Antibody mutations at the surface of dynein light chain roadblock

The antibody covers a mixed surface on its target, dynein light chain roadblock. Loops, strands and helices offer hydrophobic side chains, exposed backbone, lysines, and a polar stretch of aspartate, asparagine and threonine.

Target sequence: MSQEVEETLKRIQSHKGVVGTIVVNNEGIPVKSTLDNTTTVQYAGLMSQLADKARSVVRDLDPSNDMTFLRVRSKKHEIMVAPDKDFILIVIQNPTD

Starting antibody Fv: VH: QVQLVQSGAEVKKPGASVKVSCKASGYNFNSYAMHWVRQAPGQGLEWMGYINAGLDDTKYNEKFKGKATMTSDTSASTAYMELSSLRSDDTAVYYCARLSMEGSGLGYWGQGTTVTVSS VL: DIVMTQSPSTLSASVGDRVTITCKASQSISDFLAWYQQKPGKAPKLLISDATSLESGVPSRFSGSGSGTEFTLTISSLQPDDFATYFCQQNFDTPYTFGQGTKLEIK

Numbering runs sequentially along each chain, and "heavy-chain" and "light-chain" always refer to the antibody. Each step is compared with the parent sequence, the best design up to that point. All structures and binding changes here are computational predictions rather than laboratory observations.

1. What does Y to W at light-chain position 96 do? It is expected to reduce affinity sharply. This CDR-L3 tyrosine rests against target D36 and hydrogen-bonds to T38. With tryptophan, the complex cannot be modelled reliably, perhaps because the larger ring fits poorly and lacks the hydroxyl.

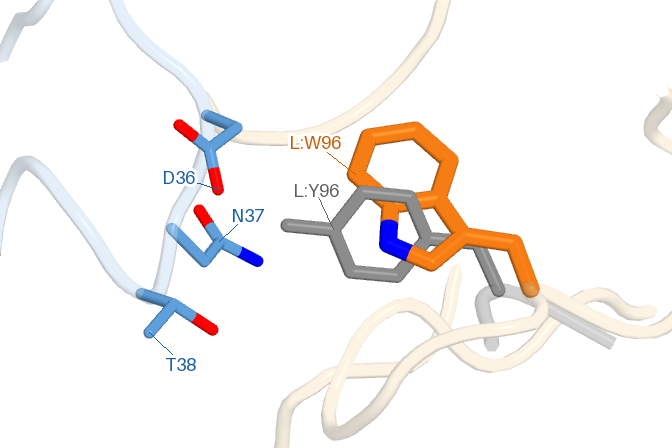
Y to W at light-chain position 96, with the old side chain gray, the new one orange, and target D36, N37 and T38 blue. Dashes in these pictures mark polar contacts in a single prediction; the discussion ignores those that don't recur across predictions.

2. How does H to D at heavy-chain position 35 fare? Reduced affinity is expected. The CDR-H1 histidine only grazes target D36. The variant has no dependable structure, though repulsion between neighbouring aspartates is a plausible cause.

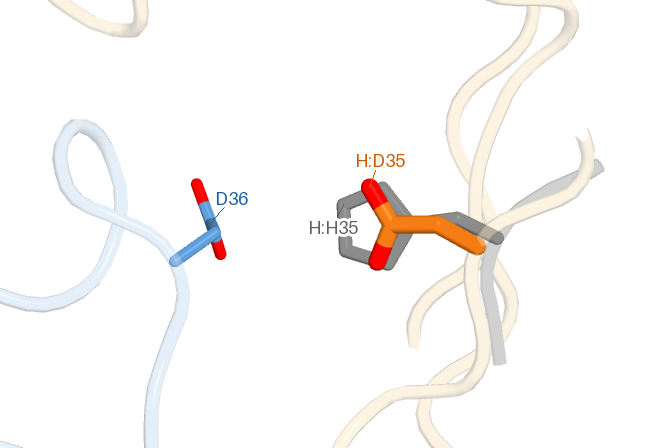
H to D at heavy-chain position 35, beside target D36.

3. What about L to V at heavy-chain position 55? This mutation is expected to reduce affinity. The CDR-H2 leucine lies against target L35. Valine is also hydrophobic but may be too short to reach, although its placement is uncertain.

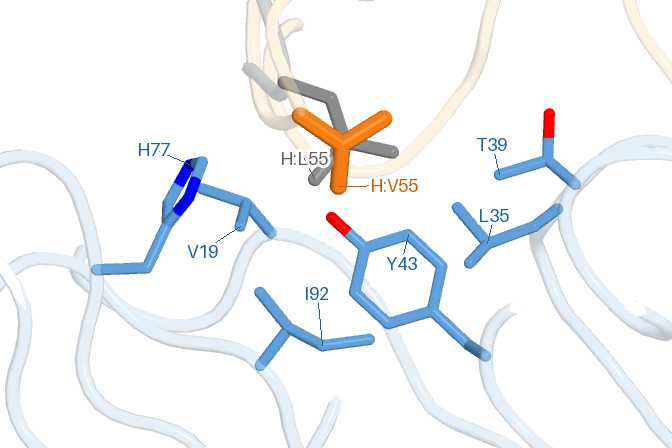
L to V at heavy-chain position 55, with target V19, L35 and I92.

4. What follows from A to R at heavy-chain position 33? Affinity is expected to fall steeply. This CDR-H1 alanine has no consistent contact with the target, and the variant yields no trustworthy binding arrangement. There may be no room for a long, charged side chain.

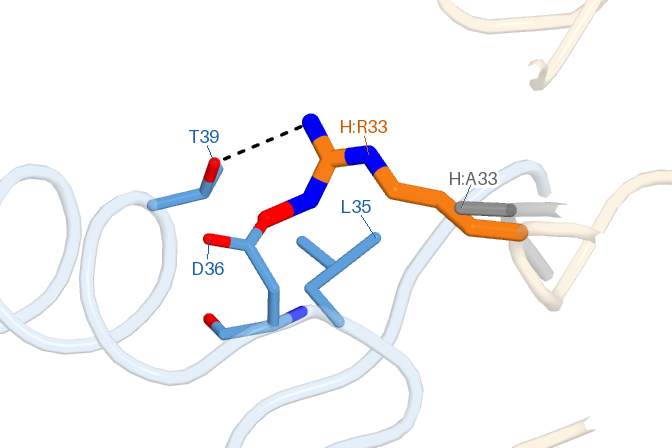
A to R at heavy-chain position 33, with target L35, D36 and T39.

5. How does L to H at heavy-chain position 55 compare with the parent sequence? It is expected to reduce affinity greatly. Leucine's contact with target L35 gives way to an uncertain complex. Together with the valine result, this suggests that both reach and hydrophobicity matter.

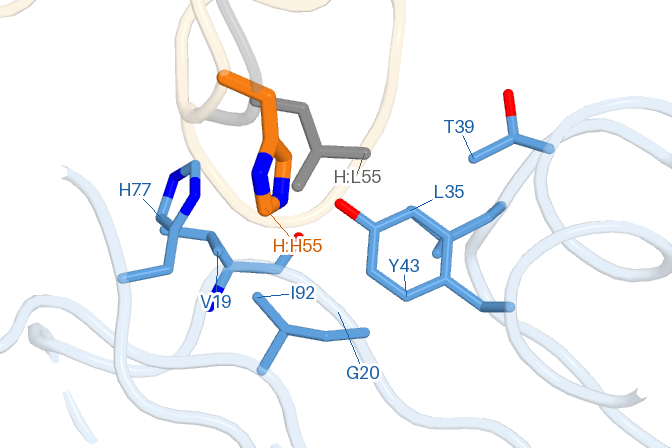
L to H at heavy-chain position 55, overlaid on the earlier pose, with target V19, L35 and I92.

6. What happens with G to T at heavy-chain position 54? A large reduction in affinity is expected. The backbone of this CDR-H2 glycine hydrogen-bonds to target H77. The variant cannot be placed with confidence, and its branched side chain may strain the loop.

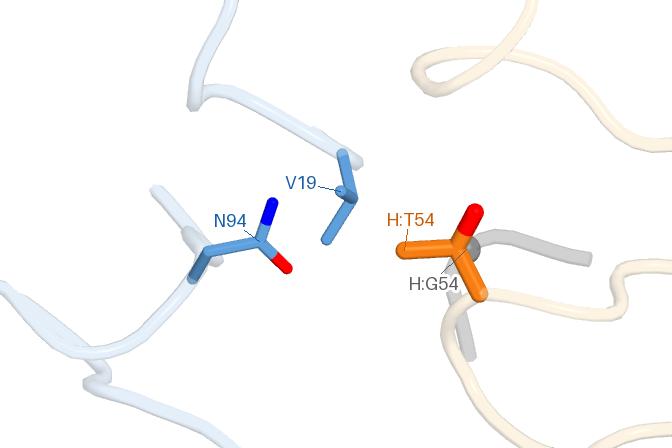
G to T at heavy-chain position 54, with target V19 and N94.

7. What is the effect of N to T at heavy-chain position 30? Predicted affinity is essentially unchanged, so the parent sequence stays. The CDR-H1 asparagine brushes target V18 and V19. Threonine, also small and polar, touches these and K16 only lightly.

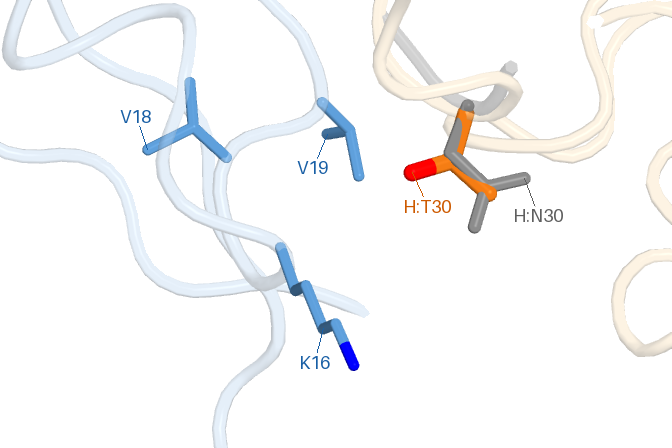
N to T at heavy-chain position 30, with target K16, V18 and V19.

8. And H to R at heavy-chain position 35? The mutation is expected to reduce affinity. Histidine's faint contact with target D36 is exchanged for an unreliable complex. Since both charges fare poorly here, complementing the target's aspartate appears insufficient.

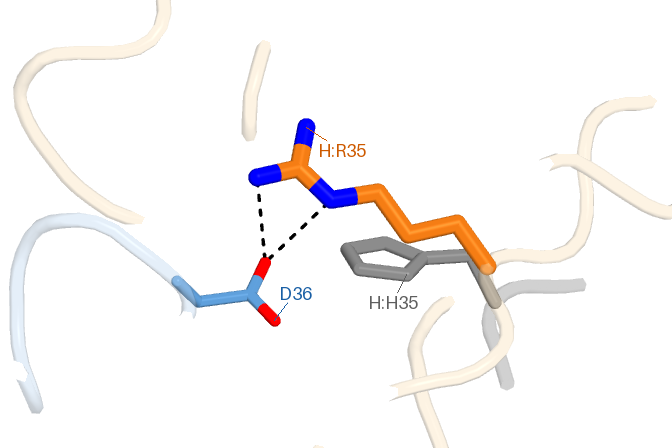
H to R at heavy-chain position 35, beside target D36.

9. What do N to I at heavy-chain position 30 and M to D at heavy-chain position 101 do together? They are expected to enhance affinity greatly, and both enter the parent sequence. Isoleucine settles against target V19, a hydrophobic partner that asparagine only brushes. In CDR-H3, methionine skims target Q13 and K32, whereas aspartate hydrogen-bonds to K32 through its own backbone. Either mutation could account for the gain, or both.

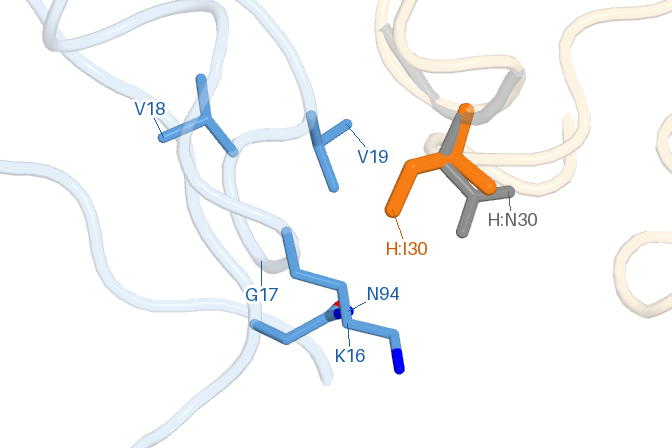
N to I at heavy-chain position 30, with target G17, V18 and V19.

10. What comes of N to H at heavy-chain position 52? Enhanced affinity is expected, and the mutation is kept. The CDR-H2 asparagine hardly reaches target L35, while histidine lies against target V19 and hydrogen-bonds to its backbone. A polar ring seems suited to doing both. Elsewhere, heavy-chain Y50 gains a hydrogen bond to target T39, and heavy-chain S31 loses its backbone bond to target T34.

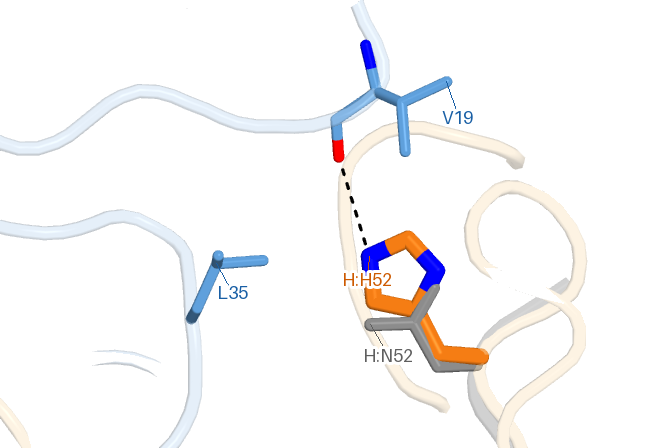
N to H at heavy-chain position 52, with target V19 and L35.

11. How does G to S at heavy-chain position 54 fare? It is expected to reduce affinity markedly. Serine keeps the backbone bond to target H77 and adds contact with V19. Other contacts form too, but hydrogen bonds disappear from heavy-chain N28 to the target's K16 backbone and from heavy-chain Y50 to target T39. Even a small side chain may shift the fit unfavourably.

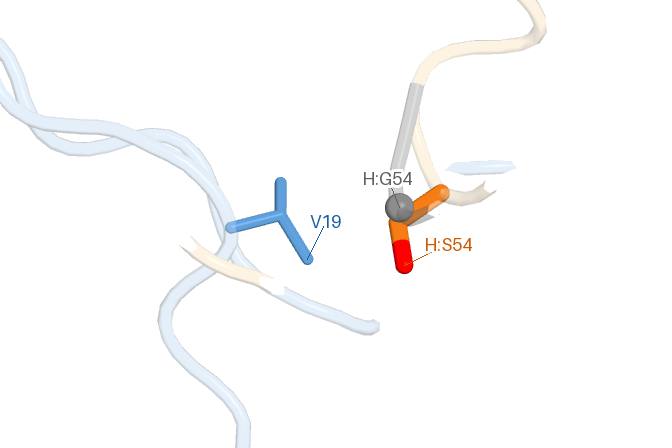
G to S at heavy-chain position 54, beside target V19.

12. What about D to W at heavy-chain position 56? Expected affinity drops substantially. The CDR-H2 aspartate forms a salt bridge with target K76, whereas tryptophan meets target T21, K32, S33 and T34. Heavy-chain N28, Y50 and D101 also lose hydrogen bonds. The new packing apparently cannot replace these polar interactions.

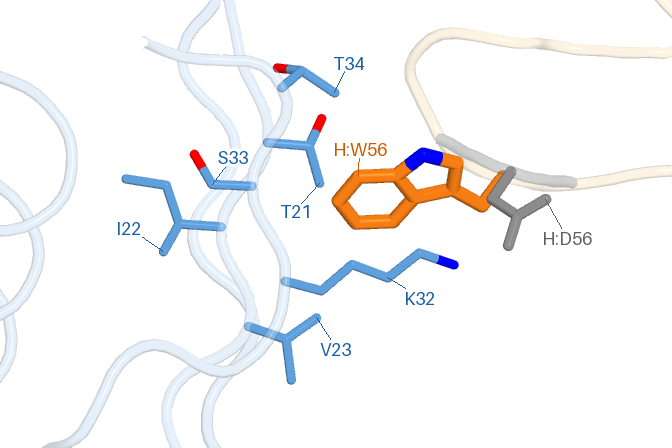
D to W at heavy-chain position 56, with the old binder overlaid on the new pose near target T21, K32, S33 and T34.

13. What does E to W at heavy-chain position 102 bring? A reduction in affinity is expected. The CDR-H3 glutamate just reaches target K32, while tryptophan spreads across L9, T21, K32, S33 and T34. Heavy-chain D101 loses its backbone bond to target K32, which may outweigh the broader contact.

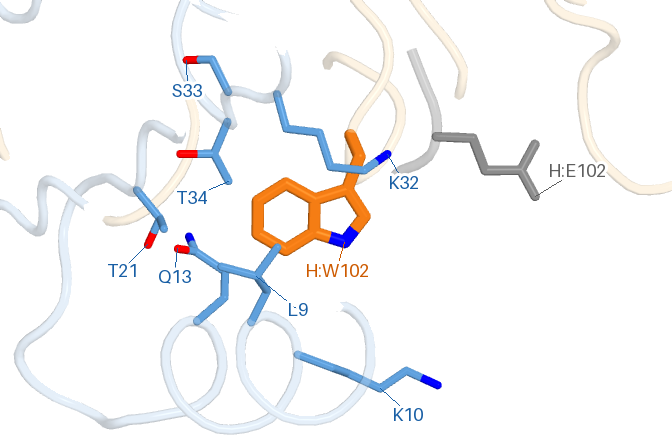
E to W at heavy-chain position 102, with target L9, T21, K32, S33 and T34.

14. What happens with H to Y at heavy-chain position 35? It is expected to enhance affinity and joins the parent sequence. Histidine by now hydrogen-bonds to target D36, yet tyrosine only grazes that residue. The contacts do not explain the gain.

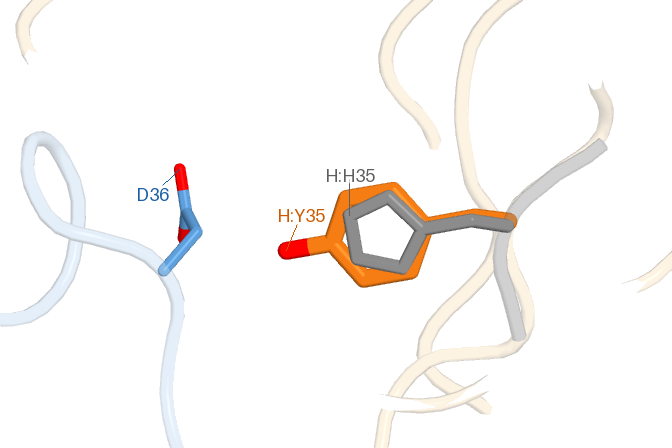
H to Y at heavy-chain position 35, beside target D36.

15. How does F to Q at light-chain position 32 compare? Affinity is expected to stay about level, and phenylalanine is retained. Both side chains rest against target N37, suggesting that this CDR-L1 contact does not require an aromatic ring.

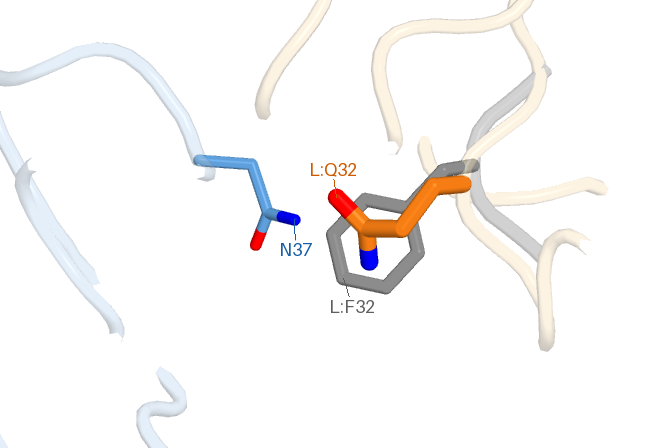
F to Q at light-chain position 32, beside target N37.

16. What results from Y to F at heavy-chain position 50 with G to N at heavy-chain position 54? This CDR-H2 pair is expected to reduce affinity severely. Phenylalanine still leans on target D36 but, lacking the hydroxyl, loses the hydrogen bonds to D36 and T39. Asparagine keeps the backbone bond to target H77 and adds contact with V19. CDR-H1 gains contacts, while heavy-chain L55 and L99 part from target I92 and L35, respectively. Either mutation could be responsible.

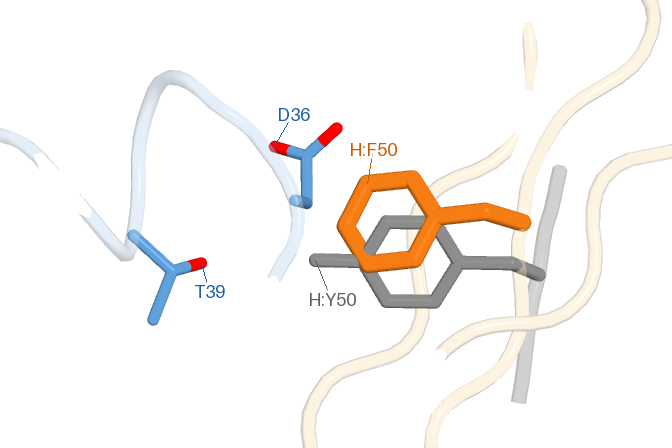
Y to F at heavy-chain position 50, with target D36 and T39.

17. What about N to M at heavy-chain position 28 with E to N at heavy-chain position 102? Together they are expected to reduce affinity. In CDR-H1, methionine replaces asparagine's hydrogen bonds to the target's H15 and K16 backbone with packing against K16, and heavy-chain S31 loses contact with target V19. Position 102 skims target K32 either way. The lost bonds are a plausible cause, though neither mutation is tested alone.

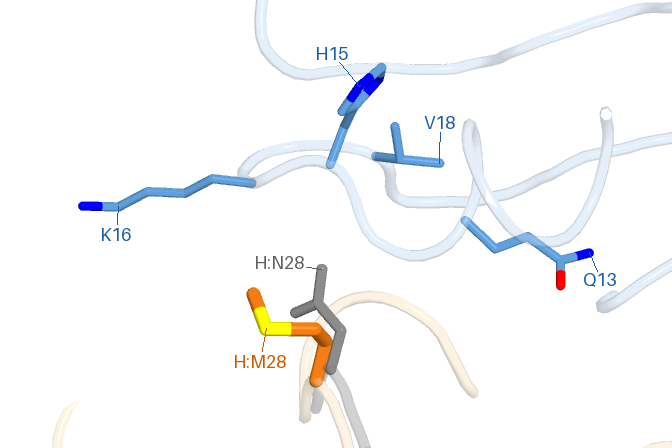
N to M at heavy-chain position 28, with target Q13, H15, K16 and V18.

The best design overall comes from step 14 and is expected to have much greater affinity than the start. It carries heavy-chain N to I at position 30, H to Y at position 35, N to H at position 52 and M to D at position 101.

Final sequence: VH: QVQLVQSGAEVKKPGASVKVSCKASGYNFISYAMYWVRQAPGQGLEWMGYIHAGLDDTKYNEKFKGKATMTSDTSASTAYMELSSLRSDDTAVYYCARLSDEGSGLGYWGQGTTVTVSS VL: DIVMTQSPSTLSASVGDRVTITCKASQSISDFLAWYQQKPGKAPKLLISDATSLESGVPSRFSGSGSGTEFTLTISSLQPDDFATYFCQQNFDTPYTFGQGTKLEIK

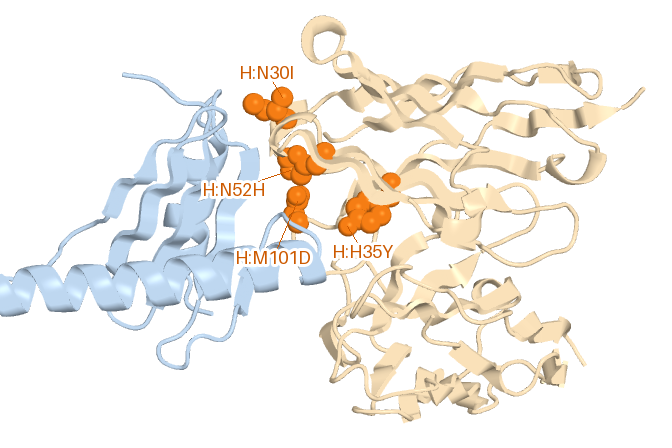
The final complex, with the target pale blue, the antibody pale orange, and side chains that differ from the start as orange spheres.

What does this target want from a binder? Around target V19, L35 and I92, the predictions favor hydrophobic side chains, supplied by heavy-chain I30, L55 and L99. The exposed target backbone from H15 to V19 suits hydrogen-bonding partners such as heavy-chain N28, S31 and H52. Target D36, T38 and T39 are best served by tyrosines at heavy-chain position 50 and light-chain position 96, which combine packing with hydrogen bonds. Target K76 pairs with acidic heavy-chain D56, and target K32 with the backbone of heavy-chain D101, whose contribution cannot be separated from that of I30.

The predictions also favor glycine at heavy-chain position 54 and tyrosine at 35, while light-chain position 32 tolerates glutamine. On the heavy chain, they argue against charge at 35, arginine at 33, shorter or polar replacements at 55, and tryptophan at 56 or 102, where extra packing comes at the expense of polar bonds.